Successive substitutions in a nanobody against a carrier domain-containing protein

The target is a carrier domain-containing protein, possibly one domain of a longer chain.

Target sequence: MGLDTVELVICIEKEFAIHIADQDAAQIFTVGQLCAYIELCQFTAHGFAVASQDSIYRRVVQILVGEFGIPAKKINRSARFIDDLGLD

Starting nanobody, numbered sequentially along the chain: QVQLQESGGGLVQAGGSLRLSCAASGTISPFTLDGWYRQAPGKQREWVAGITNGGVARYADFVKGRFTISRDNAKNTVFLQMNSLKPEDTAVYYCNRRDLNKPGYADPWGKGTQVTVSS

Predicted complex (target, then binder):
């Protein structure tokens, strides 16, 4: 995991108040997969999805754009962090 | 649109086991989050377990160690193996698939399968 992906994990953990285990992070390659994982963490912590699916996605996009300078037009649920968005 | 069919419920003695199945029709999105929920009479539906398309599984605290969620992508089916069942597990069990590829759409629910645990 490169510096950008480590920083992304930290940003996501802070934004959503979750912990992303390394073994789980190793299985998350796309924006959509990350969003599904975040929603699963919300169910685990609260028994329900606190944020809507749209809210989760928008907040992930805001981090990618704001913290990593990725053009919003490149970002969709199928986008791969490394291959499509250029992290690491 | 996805249709969901639960099966595998029934009457079982306390301490027994059941395996629930949720057969889904339609295309599997890599961004799905599948879940099992339950609802006892007069109570709110509560989340039991969830699994991502990639196989990451999590459980409600009350379930820890007794239930296992799994999936078979070839059969487009999600399972809930329930061991060490207690009378308080008596409920209608529902599966639900949340498709993150289509945000804002109503996520489908199955019709449920009754689980009754006798003492």
């Amino acid at each position: 995991m490169g510096l950008d992906t480590v920083e992304l994990v930290i940003c996501i953990e802070k934004e959503f108040a979750i912990h992303i285990a390394d073994q789980d992070a190793a299985q998350i390659f796309t924006v959509g997969q990350l969003c599904a994982y975040i929603e699963l963490c919300q169910f685990t912590a609260h028994g329900f999805a606190v944020a809507s699916q749209d809210s989760i996605y928008r907040r992930v996009v805001q981090i990618l754009v704001g913290e990593f300078g990725i053009p919003a037009k490149k970002i969709n649920r199928s986008a791969r962090f490394i291959d499509d968005l250029g992290l690491d | 649109q996805v249709q969901l069919q639960e099966s595998g419920g029934g009457l079982v003695q306390a301490g027994g086991s059941l395996r629930l199945s949720c057969a889904a029709s339609g295309t599997i999105s890599p961004f799905t989050l599948d879940g099992w929920y339950r609802q006892a009479p007069g109570k709110q539906r509560e989340w039991v377990a969830g699994i991502t398309n990639g196989g990451v599984a999590r459980y409600a605290d009350f379930v820890k160690g007794r239930f296992t969620i799994s999936r078979d992508n070839a059969k487009n089916t999600v399972f809930l193996q329930m061991n060490s069942l207690k009378p308080e597990d008596t409920a209608v069990y529902y599966c639900n698939r949340r498709d993150l590829n289509k945000p804002g759409y109503a996520d489908p629910w199955g019709k449920g399968t009754q689980v009754t645990v006798s003492s």

Every structure and every outcome below is computed, by predicting the complex and scoring its binding interface; none is a laboratory measurement.

The first mutant carries two swaps in CDR1, histidine in place of Phe31 and tryptophan in place of Leu33. Predicted affinity falls sharply, and the starting design remains the parent. In that parent, Phe31 lies against the target's Gly32, Gln33, Arg77 and Ser78, while Leu33 sits on Glu39, Leu40 and Phe43. The model finds no reliable way to dock the mutant, so neither new contact can be described. Tryptophan is much larger than leucine and may not fit the same space, but the two swaps are not separated.

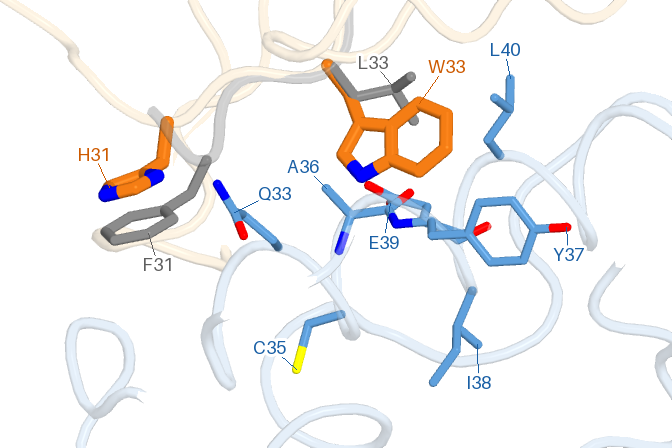
Close-up of histidine in place of Phe31 and tryptophan in place of Leu33, with the mutant laid onto the earlier design's pose, near target residues Gln33, Ala36, Glu39 and Leu40; the old side chains are gray, the new ones orange and the target blue. These views use one predicted model apiece and draw its polar contacts as dashes; only those that persist from model to model count as bonds in the text.

The next mutant places isoleucine in place of Leu100, in CDR3. Predicted affinity rises, and this design becomes the parent. Leu100 packs against the target's Ala36 and Gln53, and its backbone hydrogen-bonds to Arg77. Ile100 keeps Gln53 and the backbone bond but touches Cys35 instead of Ala36, and neighboring Asn101 now reaches Arg77. The two side chains are equally greasy and differ only in where they branch, so the gain probably reflects a better fit of shape.

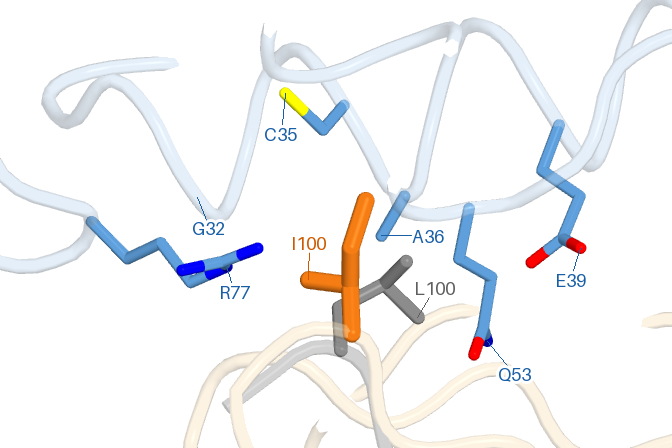
Close-up of isoleucine in place of Leu100, near target residues Cys35, Ala36, Gln53 and Arg77.

Two swaps follow together: phenylalanine in place of Leu33 in CDR1 and valine in place of Arg98 in CDR3. The result is a steep drop in predicted affinity, and the parent stands. Leu33 fills a greasy patch formed with the target's Leu40 and Phe43, beside Glu39. Arg98 forms a salt bridge with that same Glu39 and also packs on Phe43. No trustworthy pose emerges for the mutant. Valine cannot pair with a negative charge, which may contribute, though the larger ring at position 33 could matter as much.

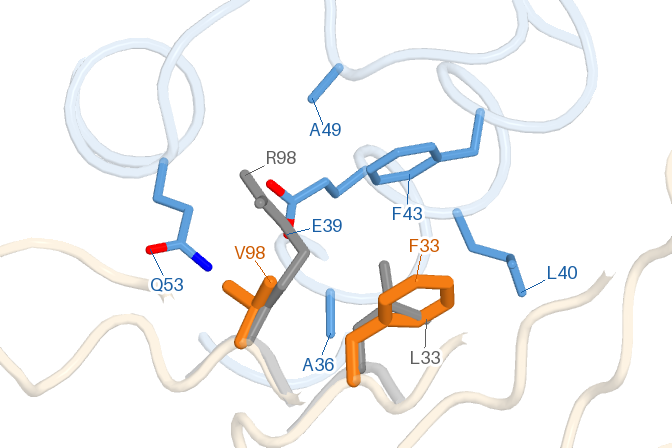
Close-up of phenylalanine in place of Leu33 and valine in place of Arg98, with the mutant laid onto the earlier design's pose, near target residues Glu39, Leu40 and Phe43.

Phenylalanine in place of Arg98 is tried next as a single swap. Predicted affinity again falls sharply, and the parent is unchanged. Here too the model loses confidence in how the two proteins meet. Phenylalanine could in principle stack on the target's Phe43, but it has no charge to offer Glu39, and losing that pairing is a plausible reason for the fall.

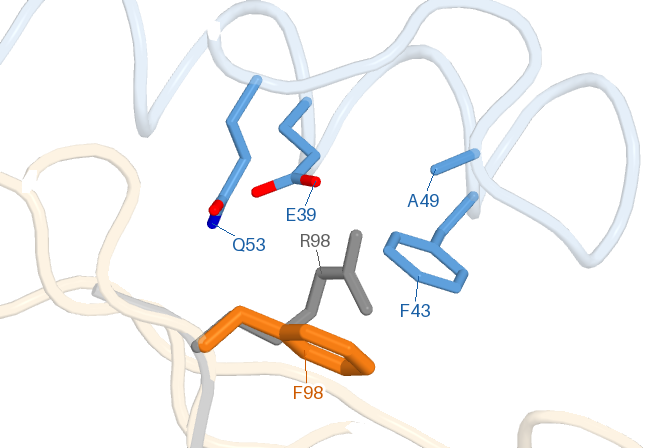
Close-up of phenylalanine in place of Arg98, with the mutant laid onto the earlier design's pose, near target residues Glu39, Phe43 and Gln53.

The following mutant changes CDR2 twice, with isoleucine in place of Val56 and lysine in place of Arg58. Predicted affinity rises, and the pair is carried forward into a new parent. Val56 touches the target's Asp24, Tyr37 and Leu40; Ile56 gives up Leu40 but adds Gln27 and Ile28. Lys58 preserves the salt bridge that Arg58 makes with Asp24, and it packs on Tyr37 and Cys41 as well as Leu40 and Thr44. Extra greasy contact with the charge retained may explain the gain, which belongs to the pair and not to either swap alone.

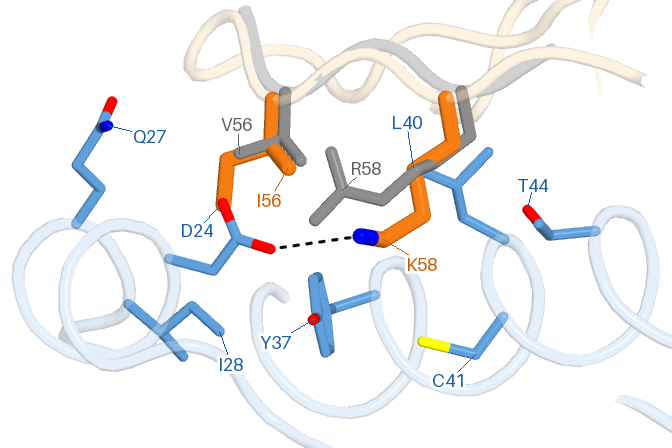
Close-up of isoleucine in place of Val56 and lysine in place of Arg58, near target residues Asp24, Gln27, Ile28, Tyr37 and Leu40.

CDR2 changes again, with histidine in place of Thr52 and tyrosine in place of Lys58. This mutant suffers a large loss of predicted affinity, and the parent keeps its place. Thr52 only grazes the target's Ala36, Tyr37 and Leu40, whereas Lys58 holds the salt bridge to Asp24. The mutant has no dependable docked pose. Tyrosine is normally uncharged and cannot replace that salt bridge, a likely but unisolated part of the problem.

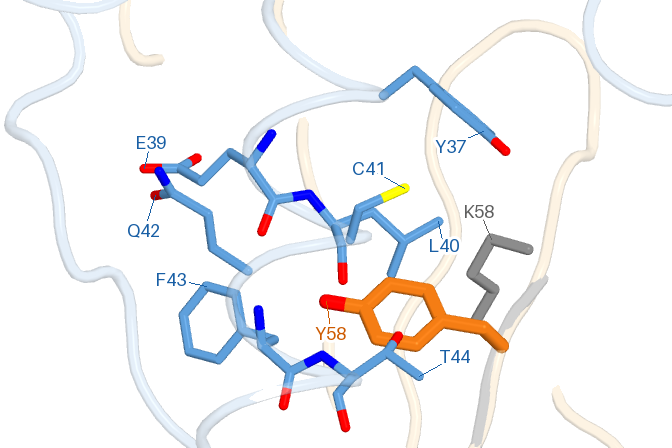
Close-up of tyrosine in place of Lys58, with the mutant laid onto the earlier design's pose, near target residues Tyr37, Leu40, Cys41 and Thr44.

In CDR3, threonine in place of Gly104 leaves predicted affinity about where it was, so the parent is kept. Gly104 has no lasting contact with the target. Thr104 does pack against Gln53, but this small contact at the edge of the loop seems to add little.

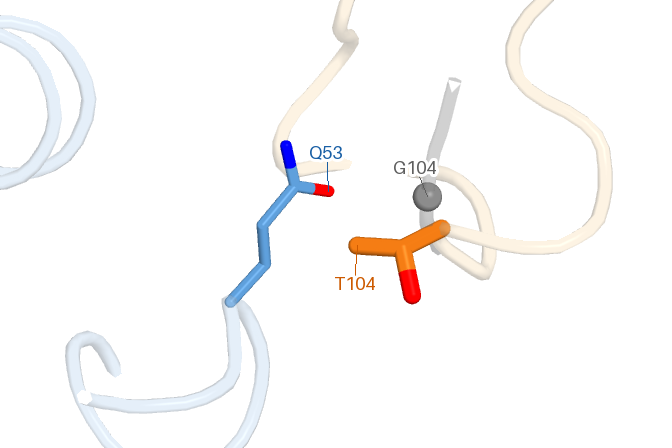
Close-up of threonine in place of Gly104, near target residue Gln53.

Three swaps are then combined: isoleucine in place of Phe31, phenylalanine in place of Leu33 and valine in place of Ile100. Predicted affinity drops a long way, and the parent stays. Ile31 keeps the target's Gly32 and Arg77 but loses Ser78. Phe33 touches the same three residues as Leu33, and Val100 stays near Ala36 and Gln53 with a backbone hydrogen bond to Arg77. Elsewhere, Ile56 loses Ile28 and Arg98 loses Phe43. These modest losses do not fully account for so large a fall, nor do they show which swap is responsible.

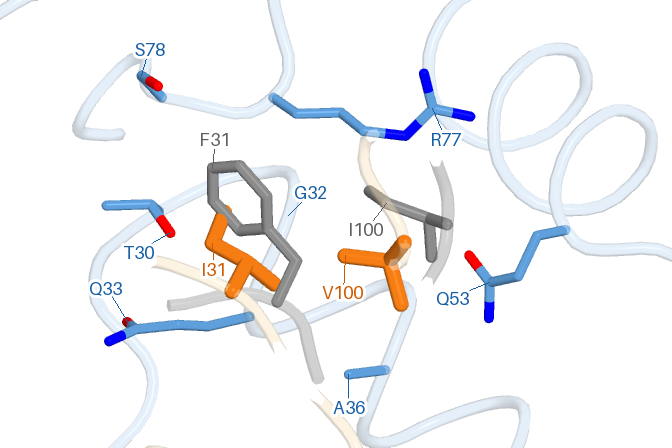
Close-up of isoleucine in place of Phe31 and valine in place of Ile100, near target residues Gly32, Ala36, Gln53, Arg77 and Ser78.

Valine in place of Thr32 in CDR1 is paired with serine in place of Arg98 in CDR3. Predicted affinity holds roughly level, and the parent is retained. Residue 32 merely brushes the target's Ala36 before and after. Ser98 gives up the salt bridge to Glu39 and the packing on Phe43, but hydrogen-bonds to Glu39 and Gln53. A small polar side chain can apparently stand in for the arginine, at least alongside Val32, even though Trp47 loses its contact with Gly47.

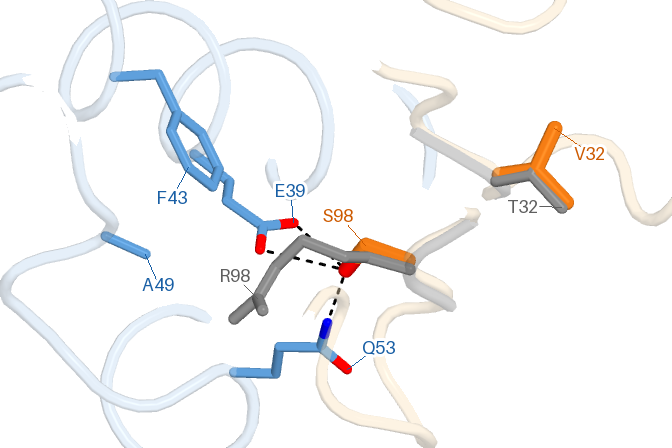
Close-up of valine in place of Thr32 and serine in place of Arg98, near target residues Glu39, Phe43 and Gln53.

Next come isoleucine in place of Lys58 and asparagine in place of Pro103. Together they bring a severe fall in predicted affinity, and the parent goes on unchanged. Ile58 still packs on the target's Tyr37 and Leu40 but loses the salt bridge to Asp24 and the contacts with Cys41 and Thr44. Pro103 only skims Gln53, and Asn103 has no steady contact. Leu33 and Tyr37 of the binder also come away from the target's Phe43, and Trp47 from Gly47. Loss of the lysine's charge is a reasonable suspect, though the swap at position 103 cannot be excluded.

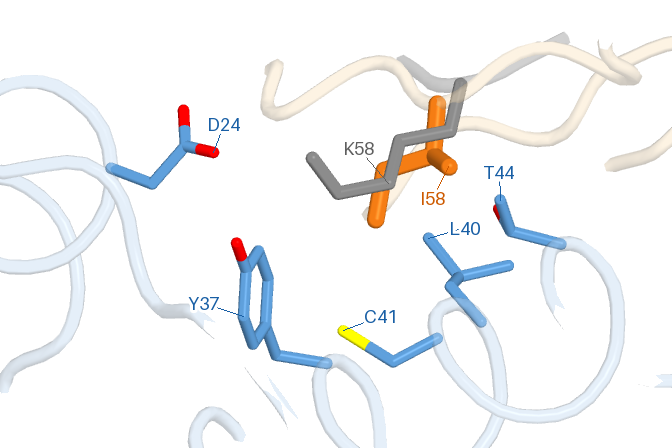
Close-up of isoleucine in place of Lys58, near target residues Asp24, Tyr37, Leu40, Cys41 and Thr44.

Another triple mutant has isoleucine in place of Phe31, serine in place of Asn53 and asparagine in place of Gly54. Predicted affinity rises, and all three swaps enter the new parent. Ile31 keeps only the target's Gly32, a smaller contact than Phe31 makes, and residue 53 has no steady contact in either form. At position 54, where glycine barely reaches Gln27, the asparagine side chain hydrogen-bonds to the backbone of Gln27 and packs on Gln33. That new polar contact is the clearest candidate for the gain, but the three swaps are not tested apart.

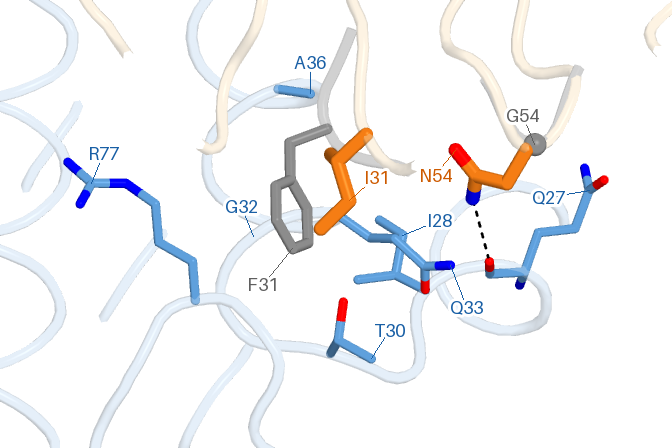
Close-up of isoleucine in place of Phe31 and asparagine in place of Gly54, near target residues Gln27, Gly32, Gln33 and Arg77.

Tyrosine in place of Gly50, in CDR2, comes next. Predicted affinity falls sharply, and the parent is not replaced. Gly50 lies close to the target's Leu40 with barely any contact. Tyr50 packs on Thr44, but the nanobody as a whole settles in a different pose. A bulky ring where there was no side chain probably forces the two surfaces to shift.

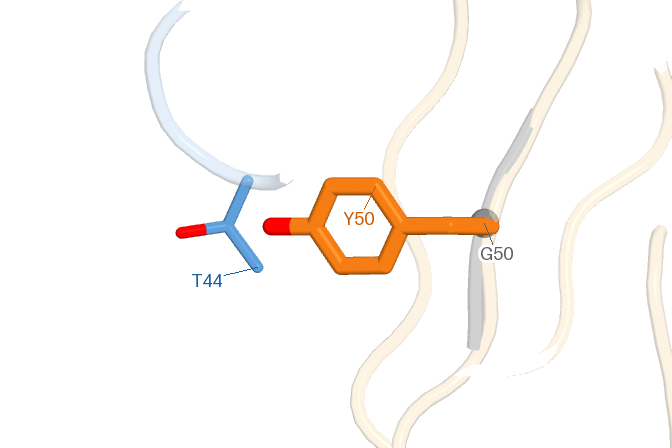
Close-up of tyrosine in place of Gly50, with the old binder laid onto the new pose, near target residue Thr44.

With tryptophan in place of Asn101, in CDR3, predicted affinity hardly moves, and the parent remains. Asn101 only grazes the target's Arg77 and Ser78. Trp101 packs on both, and Trp47 regains Gly47. The broader contact brings no predicted benefit, and the contacts do not say why.

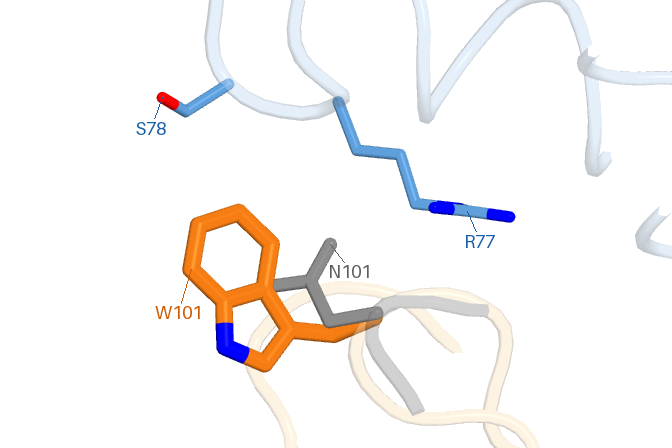
Close-up of tryptophan in place of Asn101, near target residues Arg77 and Ser78.

Valine in place of Ile51, in CDR2, is similarly neutral: predicted affinity stays about the same, and so does the parent. Both side chains make only marginal contact with the target's Leu40, so trimming one carbon probably has little to disturb.

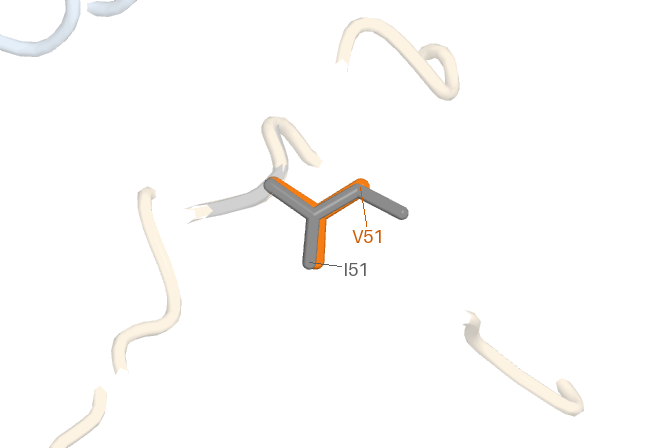
Close-up of valine in place of Ile51, where no target residue is close enough to be drawn.

Two CDR2 swaps, leucine in place of Thr52 and serine in place of Asn54, are made together. Predicted affinity falls, though not drastically, and the parent holds. Leu52 adds the target's Tyr37 and Leu40 to the contact Thr52 has with Ala36. Ser54, however, only brushes Gln27, losing the hydrogen bond to its backbone and the packing on Gln33. Ile56 also leaves Ile28, and Pro103 leaves Gln53. The shorter serine may simply not reach as far, but the effect of Leu52 is not separated from it.

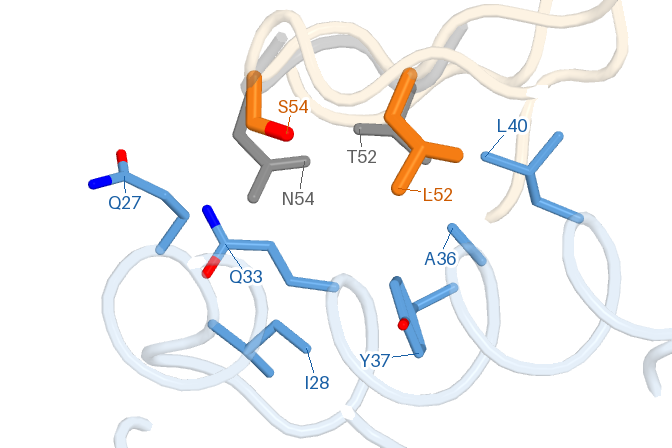
Close-up of leucine in place of Thr52 and serine in place of Asn54, near target residues Gln27, Gln33, Ala36, Tyr37 and Leu40.

Position 50 is revisited with glutamine in place of Gly50. Predicted affinity falls, and the parent is kept. Gln50 packs on the target's Phe43, while Trp47 gains Gly47 and Ile56 gains Leu40. The mutant therefore scores lower despite having more contacts. Crowding by the added side chain is possible, but the contacts themselves do not explain the loss.

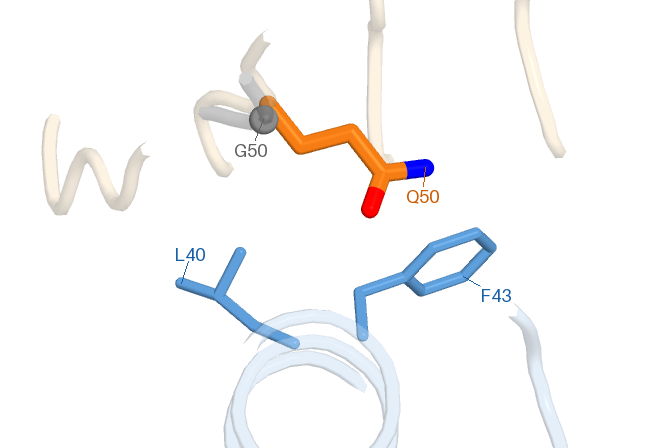
Close-up of glutamine in place of Gly50, near target residues Leu40 and Phe43.

Methionine in place of Ile31 and aspartate in place of Asn101 make up the next mutant. There is little change in predicted affinity, and the parent stays. Met31 packs on the target's Gly32 just as Ile31 does. Asp101 still only touches Arg77, with no salt bridge modelled despite the opposite charges, and no longer reaches Ser78. With so little altered contact, a level result is unsurprising.

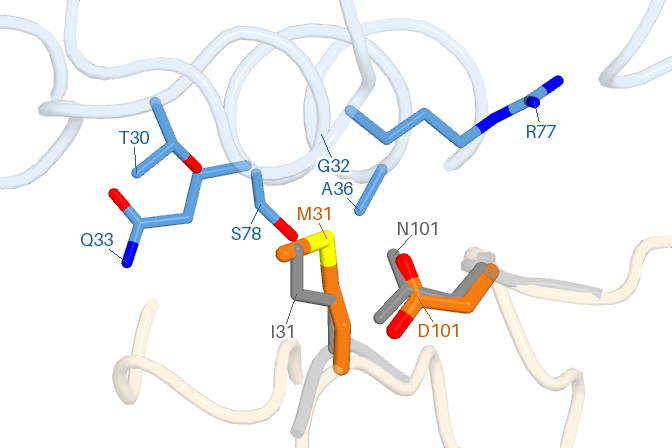
Close-up of methionine in place of Ile31 and aspartate in place of Asn101, near target residues Gly32, Arg77 and Ser78.

Tyrosine in place of Ile100 is then combined with methionine in place of Asn101. Predicted affinity is essentially unchanged, and the parent is retained. Ile100 packs on the target's Gly32, Ala36 and Gln53. Tyr100 loses Gly32 but gains Cys35 and Glu39, including a hydrogen bond to Glu39, and keeps the backbone bond to Arg77. Met101 touches the target as lightly as Asn101. The new polar contact may only offset what the isoleucine provided.

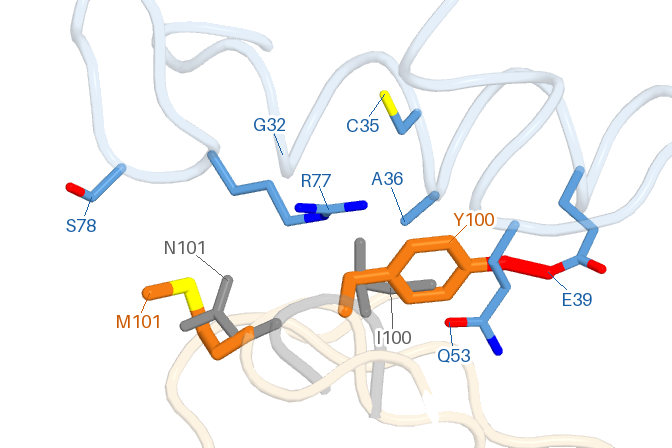
Close-up of tyrosine in place of Ile100 and methionine in place of Asn101, near target residues Gly32, Cys35, Glu39, Gln53 and Arg77.

Leucine now goes in at three CDR3 positions, in place of Ile100, Asn101 and Pro103. Predicted affinity stays level, and the parent is not displaced. Leu100 exchanges the target's Gly32 for Cys35 and loses the backbone hydrogen bond to Arg77. Leu101 makes the same light contacts as Asn101, and Leu103 keeps Gln53 but not Arg77. Ile31 picks up Arg77, which may partly compensate.

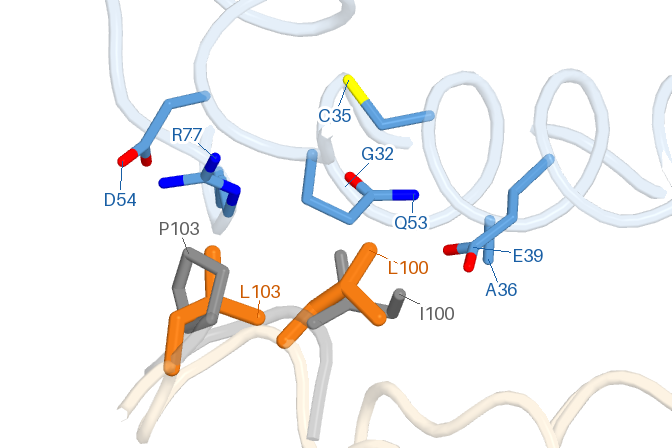
Close-up of leucine in place of Ile100 and Pro103, near target residues Gly32, Cys35, Ala36, Gln53 and Arg77.

The best design overall is therefore the parent that carries Ile31, Ser53, Asn54, Ile56, Lys58 and Ile100. Its predicted affinity is far above that of the starting nanobody, and its modelled interface is confident.

Final nanobody: QVQLQESGGGLVQAGGSLRLSCAASGTISPITLDGWYRQAPGKQREWVAGITSNGIAKYADFVKGRFTISRDNAKNTVFLQMNSLKPEDTAVYYCNRRDINKPGYADPWGKGTQVTVSS

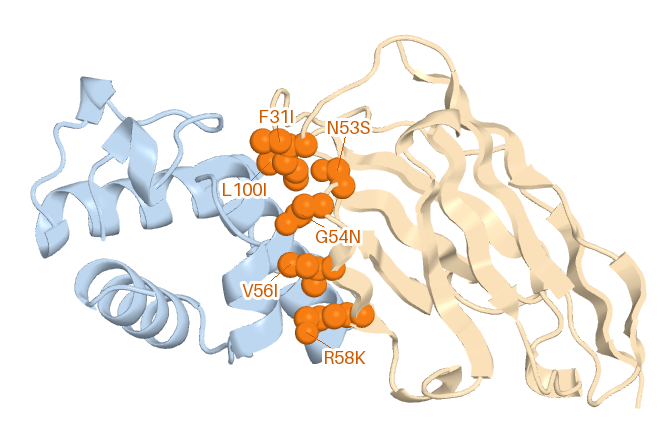
The whole final complex, with the target in pale blue, the binder in pale orange and the side chains that differ from the start shown as orange spheres.

Taken together, the predictions favor a binder that matches a greasy patch on this target while answering the acidic residues beside it. Position 33 wants leucine against Leu40 and Phe43: every mutant with a larger aromatic there falls sharply, though always with other swaps present. Position 58 wants a positive charge for Asp24. Lysine serves well alongside Ile56, whereas the mutants with tyrosine or isoleucine at 58 both fall far, each with a companion swap. Position 98 should offer Glu39 a polar partner. Arginine does so, and serine appears tolerable beside Val32, but phenylalanine alone is harmful.

Position 100 needs a side chain that packs near Ala36 and Gln53. Isoleucine improves on leucine in the starting design, yet leucine and tyrosine hold level later, in combination with other swaps. Isoleucine at 56 and asparagine at 54 both belong to combinations that raise predicted affinity, the asparagine through a likely useful hydrogen bond to the backbone of Gln27. Position 31 accepts isoleucine or methionine in the later designs. Position 101 tolerates very different side chains, so it offers little leverage.

The clearest thing to avoid is a side chain at position 50, where tyrosine and glutamine each lower predicted affinity as single swaps. Glycine is favored there. The glutamine result also carries a general caution: more contacts do not guarantee a better predicted binder.